# Designing a nanobody against Actinomyces acyl carrier protein

The target is an acyl carrier protein from Actinomyces. The nanobody sits on a patch of helices and loops where hydrophobic side chains lie among polar and charged ones.

Target sequence: MAEQSNDDVLAVITQIVSEESGVDAEDITRSTTFAQDLDVDSLGLLTIATQVEERFGVALDDSLIPTLPTVGALVDLVTAKRA

Starting nanobody: EVQLLESGGGEVQPGGSLRLSCAASGFTFSKYFMSWYRQAPGKQREWVSTIYTEGLPLYAESVKGRFTISRDNAKNTLYLQMSSLRAEDTAVYYCAATAPGKMLYADDDYGPDGYWGQGTLVTVKP

Co-folded model of the target and the binder:
Amino acid sequence: MAEQSNDDVLAVITQIVSEESGVDAEDITRSTTFAQDLDVDSLGLLTIATQVEERFGVALDDSLIPTLPTVGALVDLVTAKRA
Amino acid sequence: EVQLLESGGGEVQPGGSLRLSCAASGFTFSKYFMSWYRQAPGKQREWVSTIYTEGLPLYAESVKGRFTISRDNAKNTLYLQMSSLRAEDTAVYYCAATAPGKMLYADDDYGPDGYWGQGTLVTVKP
């Protein structure tokens, strides 16, 4: 019940990140960093987080945004919060 | 008055293990998200792991399966158990605390990113 495919979560988040960063989704992996690899600043990361909250129906605390430097960390947080 | 004091760093052989501790004071430890970051010489600071107030851990891809974050709210202490250490794990490791909820800099006494320790050096010998 609480378990949904991480591939589904990763795919959706990758698409959102791709749209915000302008980087092709195929070049984005779990290890991809928002700041260094994607040149996404704090405003851009907040925008991504807001879209993720809407798509998955989860709440991501603003205090966590500076601690989520990679796409994979965001995926794992969303997966945990949906449970 | 807020203090985060890291300890447990040192030199270790490749494949070895270390346990880092972070003693916290000056705030209600159980209400804060706790994190470890690290910074290798000549590199930018890198997130390692975060543990939520409810105990949910998150890890960077580079440390998954090798590092374990934990907290002991009765002792106001955060831990990082590091195993299978490699040369690339050599860094100064920092403890950090962030309050849950809205933006920290709007509500906190320390600044936008919460509270930080001064670091403990981990060296994995070649």

All structures and outcomes here are computed, and none has been measured at the bench. Numbering is sequential along each chain, with no antibody scheme applied.

At the start, binder F33 (CDR1) and Y52, L56 and L58 (CDR2) cover target L64, D76, L77 and A80, while framework W47 rests on target P69 and A73. Binder E54, E61 and K64 form salt bridges with target K81, R30 and D76, respectively. Each variant is made from, and compared with, the best binder so far, called the working design.

## L58S and G101Y

L58S with G101Y is predicted to be harmful. Binder L58 lies against target D76 and L77, and G101 in CDR3 grazes target S63. Serine would offer less hydrophobic surface, but the variant cannot be placed reliably, so the cause is uncertain.

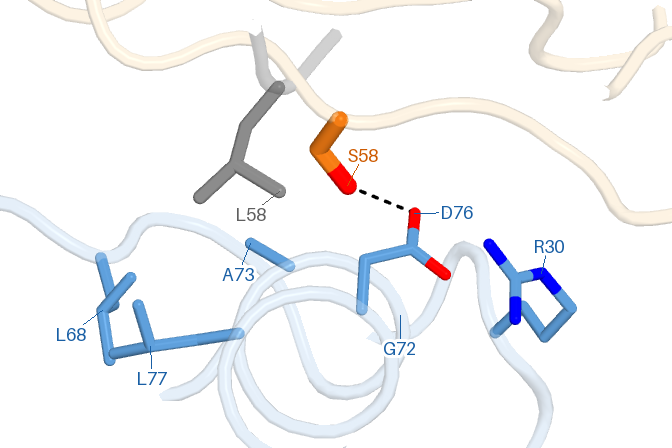
L58S near target L68, D76 and L77, with the old side chain gray, the new one orange and target residues blue. These views use one predicted model apiece and draw its polar contacts as dashes; only those that persist from model to model count as bonds in the text.

## T50Y, L58F and G101L

Together, T50Y, L58F and G101L score below the working design. Binder T50 (CDR2) and G101 only brush target T67 and S63 beforehand. Three larger side chains may crowd the interface, though no dependable pose shows this.

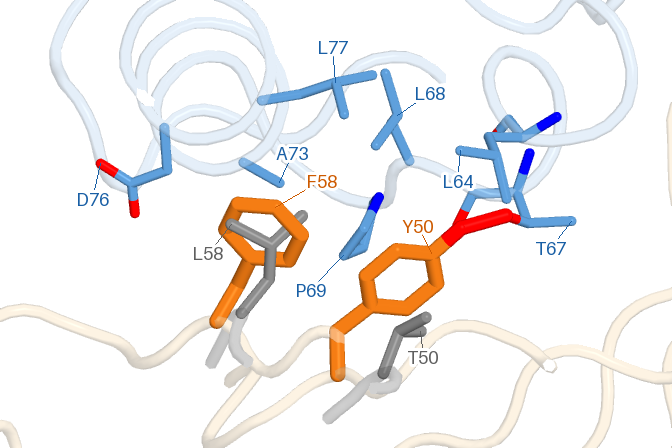
L58F and T50Y with target L64, T67, D76 and L77.

## K31D, F33H and E54K

With K31D, F33H and E54K, predicted binding is weaker. Binder K31 has no stable contact, F33 touches target L64, and E54 pairs with target K81. Lysine at 54 could turn that attraction into repulsion, but the new pose is uncertain.

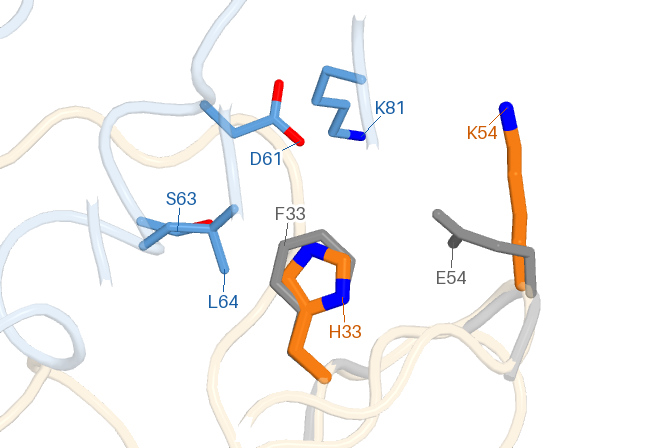
F33H and E54K, overlaid on the earlier pose, with target D61, S63, L64 and K81.

## E54D and L104I

E54D and L104I are predicted to be harmless, with no gain, and are not kept. The shorter aspartate loses the salt bridge to target K81, suggesting that the bridge is dispensable. CDR3 position 104 has no lasting contact either way.

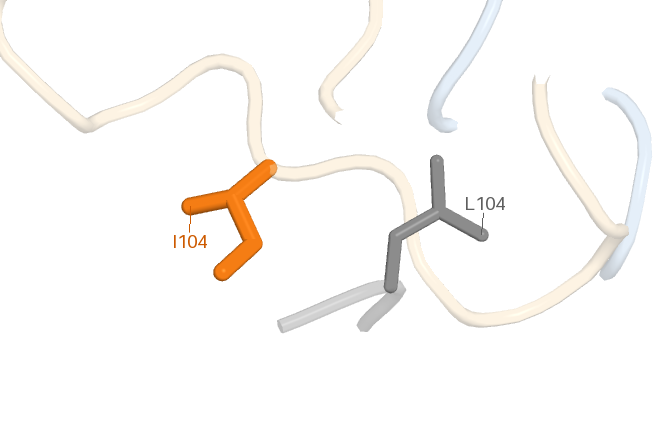
L104I, with the old binder overlaid on the new pose and no target residue close enough to draw.

## F33H and Y52A

F33H with Y52A is predicted to stabilize the complex, and this variant becomes the working design. Histidine keeps the contact with target L64 and adds hydrogen bonds to target D61 and S63, which a phenylalanine ring cannot make. Alanine at 52 gives up target L77 but still touches L64, and binder T98 now meets target T67. Either mutation could supply the gain.

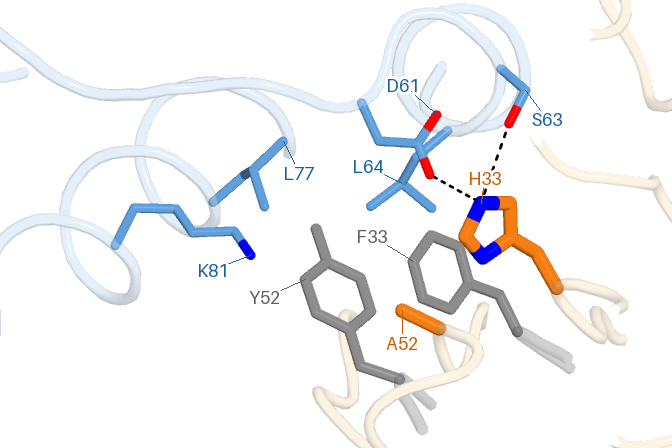
F33H and Y52A with target D61, S63, L64 and L77.

## T98I and M103L

The CDR3 mutations T98I and M103L score above the working design and are carried forward. Position 98 stays on target T67, where isoleucine may cover the threonine methyl group better. Position 103 moves from target L46 to P66, whose nonpolar ring suits leucine.

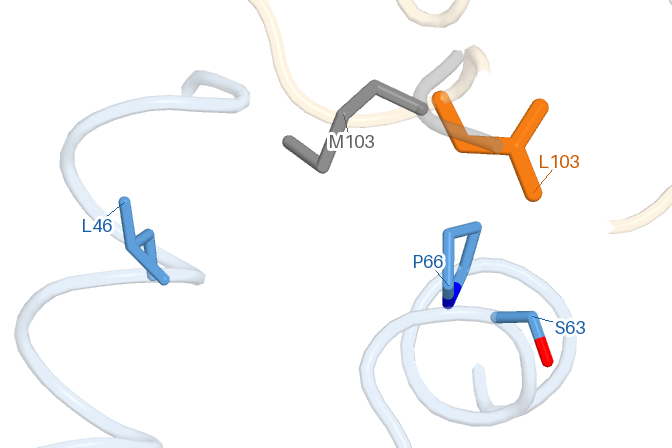
M103L with target L46, S63 and P66.

## A106V, D107R and D108Y

A106V, D107R and D108Y are predicted to destabilize the complex. None of the original CDR3 residues holds the target steadily. Afterwards, binder R107 grazes target S42, and Y108 lies against target S42 and P66. These added contacts do not explain the loss.

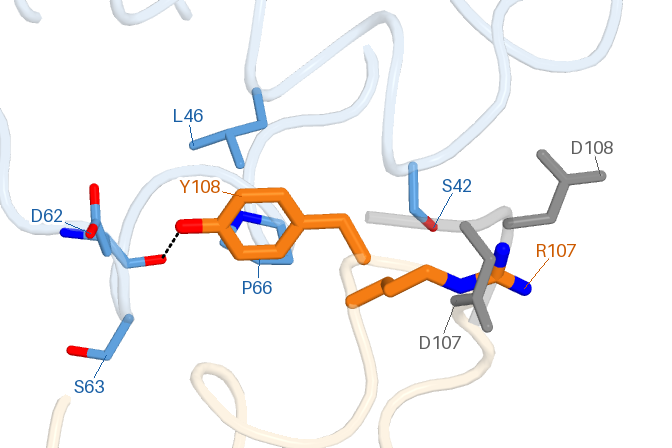
D108Y and D107R near target S42 and P66, with the old binder overlaid on the new pose.

## H33D, L58V and Y105S

H33D, L58V and Y105S score far below the working design, and no reliable pose emerges. Aspartate at 33 would face the like-charged target D61, and valine may cover target L68, D76 and L77 less well than leucine. Binder Y105 has only a glancing contact with target S42 to lose.

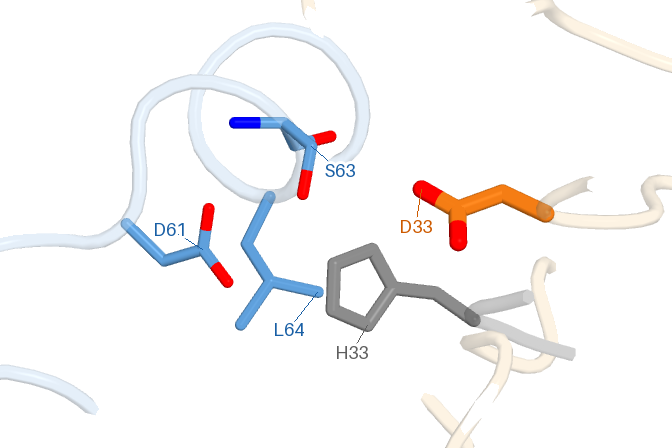
H33D with target D61, S63 and L64.

## G101F, L103F and Y110W

G101F, L103F and Y110W leave predicted binding about the same and are not adopted. Tryptophan at CDR3 position 110 replaces faint contacts with packing on target F34, D41, S42 and L45. Positions 101 and 103, however, let go of target S63 and P66, so gains and losses may cancel.

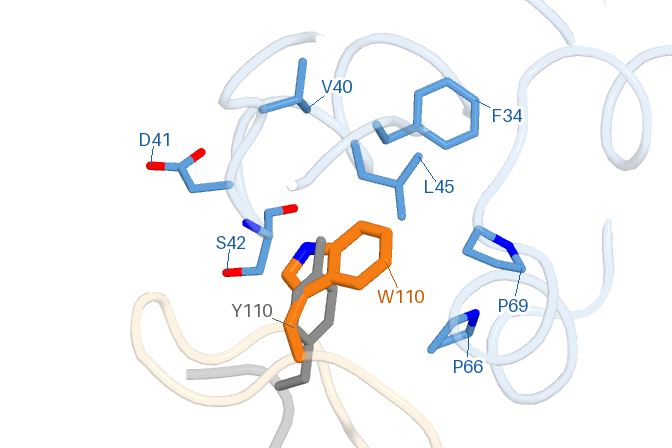
Y110W with target F34, D41, S42 and L45.

## L56I, L58V and Y105F

The combination of L56I, L58V and Y105F is predicted to be harmful. Position 56 shifts from target A80 to L77 and K81, position 58 loses target L68, and position 105 leaves target S42. Binder T50 gains a hydrogen bond to the target T67 backbone, but poorer CDR2 packing may outweigh it.

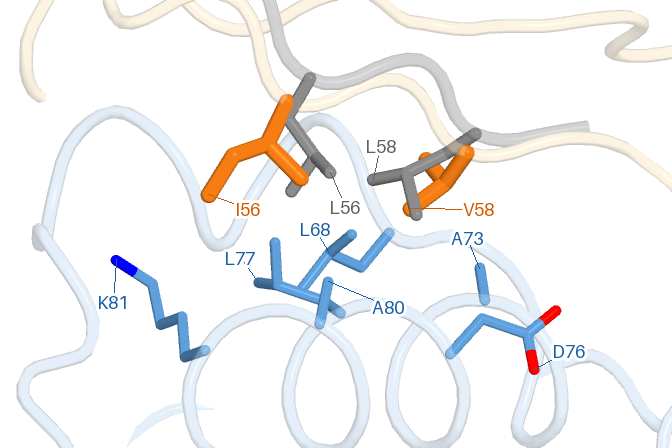
L58V and L56I with target L68, L77, A80 and K81.

## D108E and D109M

D108E and D109M give weaker predicted binding. Neither original aspartate has a steady partner, glutamate just reaches target S42, and methionine makes no stable contact. The contacts offer no clear reason for the result.

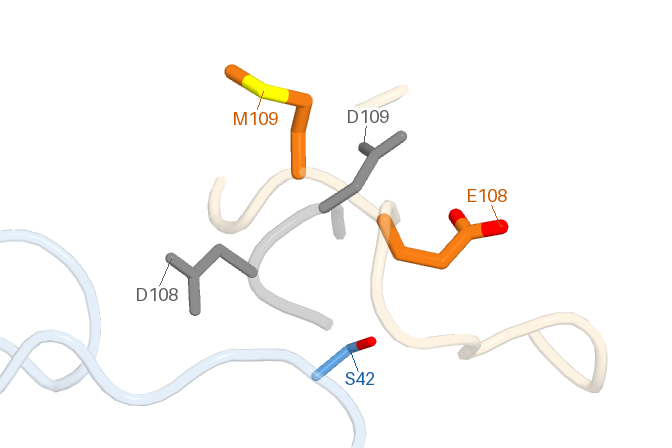
D108E and D109M near target S42, with the old binder overlaid on the new pose.

## H33F and L103M

The reversions H33F and L103M score below the working design. Phenylalanine touches target S63, L64 and T67 but forfeits histidine's hydrogen bonds. The pose shifts, and binder L58 loses target L68 and L77. These losses seem to outweigh methionine's added reach to target D41 and S42 and a new backbone hydrogen bond between binder G101 and target S63.

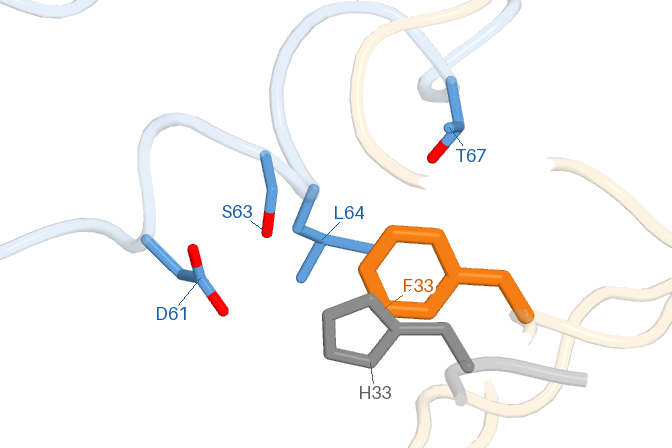
H33F with target D61, S63, L64 and T67.

## I98L and A106S

I98L and A106S are predicted to be harmless, and the working design stays as it is. Leucine sits on target T67 as isoleucine does, suggesting that either shape fits. Position 106 has no steady contact before or after.

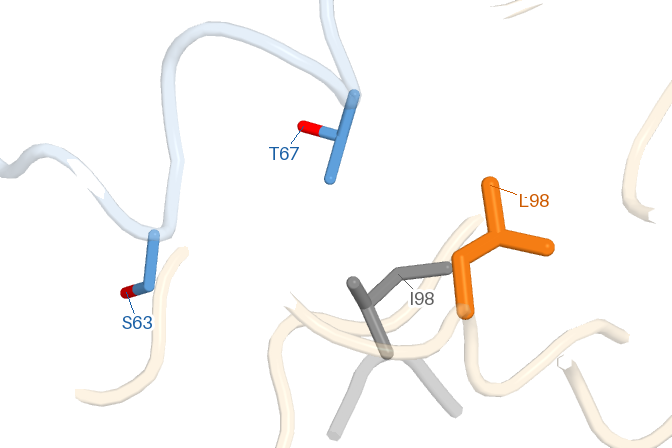
I98L with target S63 and T67.

## H33K and D108H

H33K with D108H is predicted to destabilize the complex severely, leaving no trustworthy pose. Binder D108 has no stable contact, so position 33 is the likelier cause. Although its charge complements target D61, a long, flexible lysine may not reproduce histidine's fit against target S63 and L64.

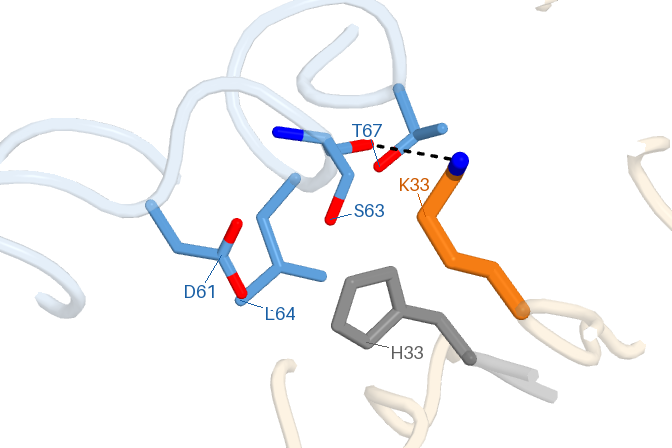
H33K with target D61, S63, L64 and T67.

## H33F, L103F and D107G

With H33F, L103F and D107G, predicted binding is much weaker. The hydrogen bonds to target D61 and S63 again disappear, which plausibly contributes. Binder L58 also loses target L68, and binder E54 comes close to the like-charged target D61. Position 103 keeps target P66, while 107 still has no steady contact.

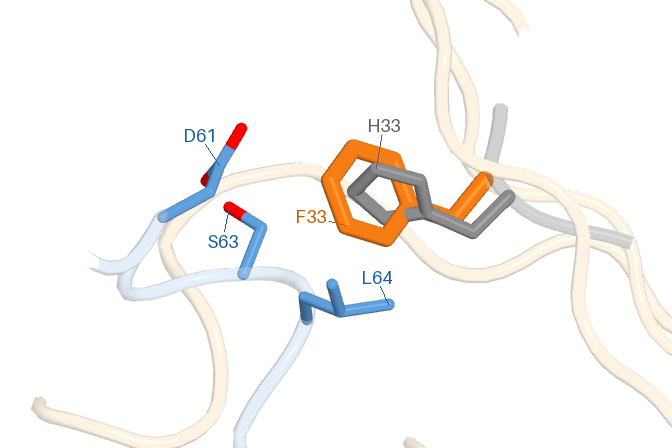
H33F with target D61, S63 and L64.

## E54K and I98V

E54K and I98V are predicted to be very harmful. Lysine at 54 may repel target K81, and valine offers target T67 less surface than isoleucine. Without a reliable pose, both explanations are tentative.

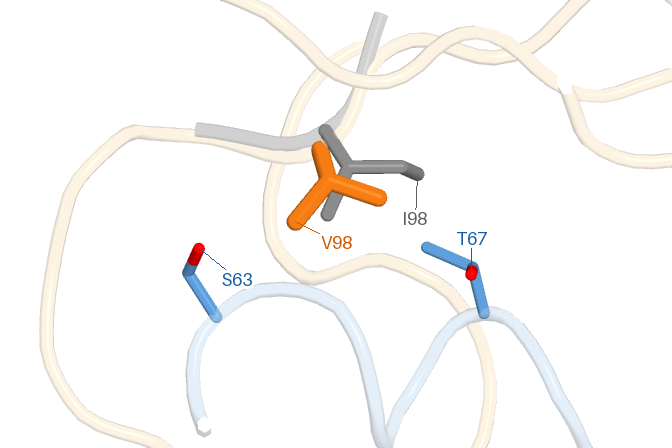
I98V with target S63 and T67.

## L58F, A106S and D107G

L58F, A106S and D107G score far above the working design, and all three are kept. Phenylalanine retains target L68, D76 and L77 and also reaches L64. Binder W47 and T50 gain hydrogen bonds to the target T67 backbone, and W47 picks up target T70, while binder E54 loses its salt bridge. Binder S106 only skims target S42, and G107 has no steady contact.

The contacts point to fuller packing at 58, although glycine could help by relaxing CDR3. L58F also appears in the lower-scoring variant with T50Y and G101L, so its surroundings probably matter.

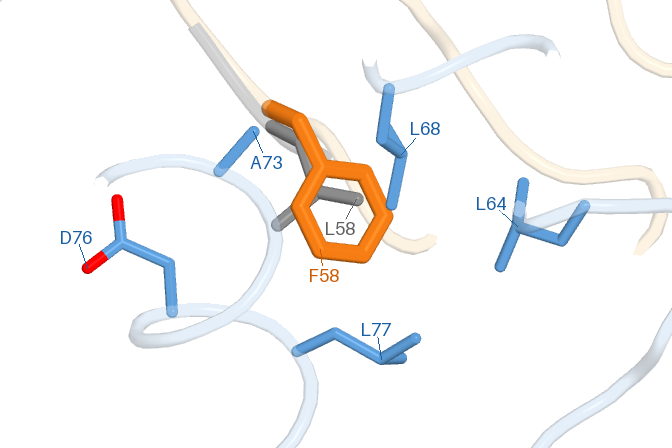
L58F with target L64, L68, D76 and L77.

## L103W and Y110L

L103W and Y110L score about level with the working design and are not kept. Tryptophan stays on target P66, while leucine at 110 loses tyrosine's contacts with target L45 and P66. Binder Y105 settles onto target S42, perhaps compensating.

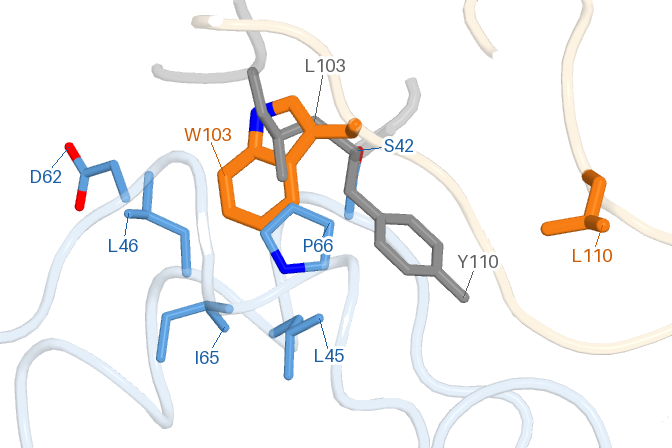
L103W and Y110L near target S42, L45 and P66, with the old binder overlaid on the new pose.

## The final design

The best design carries F33H, Y52A, L58F, T98I, M103L, A106S and D107G. It scores far above the starting nanobody, and its interface is predicted with confidence.

Final sequence: EVQLLESGGGEVQPGGSLRLSCAASGFTFSKYHMSWYRQAPGKQREWVSTIATEGLPFYAESVKGRFTISRDNAKNTLYLQMSSLRAEDTAVYYCAAIAPGKLLYSGDDYGPDGYWGQGTLVTVKP

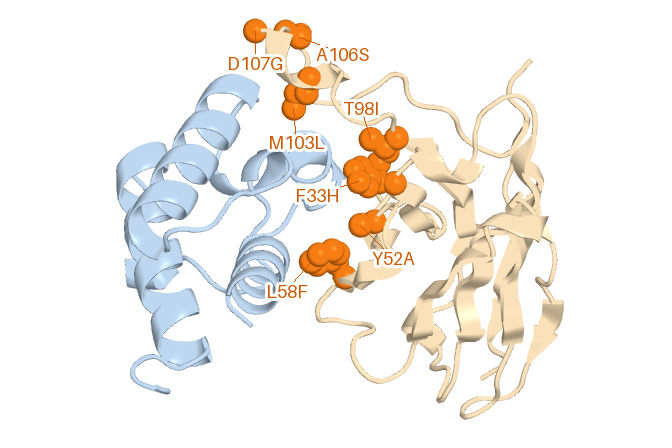
The whole final complex, with the target pale blue, the binder pale orange and side chains that differ from the start as orange spheres.

## What this target wants from a binder

The predictions favor hydrophobic cover over target L64, L68 and L77, with hydrogen bonds alongside. Binder position 58 supplies much of that cover, best as phenylalanine in a design with small residues at 50 and 52. At position 33 they favor histidine, which both packs and bonds to the loop bearing target D61 and S63. Every variant combines mutations, so these individual preferences are inferred.

In the final model, binder W47 and T50 hold the target T67 backbone, L56 covers target A80, and framework Q44, E61 and K64 pair with target Q36, R30 and D76. CDR3 appears more permissive: isoleucine or leucine at 98 suits target T67, and leucine or tryptophan at 103 suits target P66.

The predictions disfavor variants that replace binder H33 with aspartate, lysine or phenylalanine, shrink position 58, put lysine at 54 or replace D108, though contacts do not explain the last. Extra CDR3 contacts around target S42 are no guarantee of stronger predicted binding.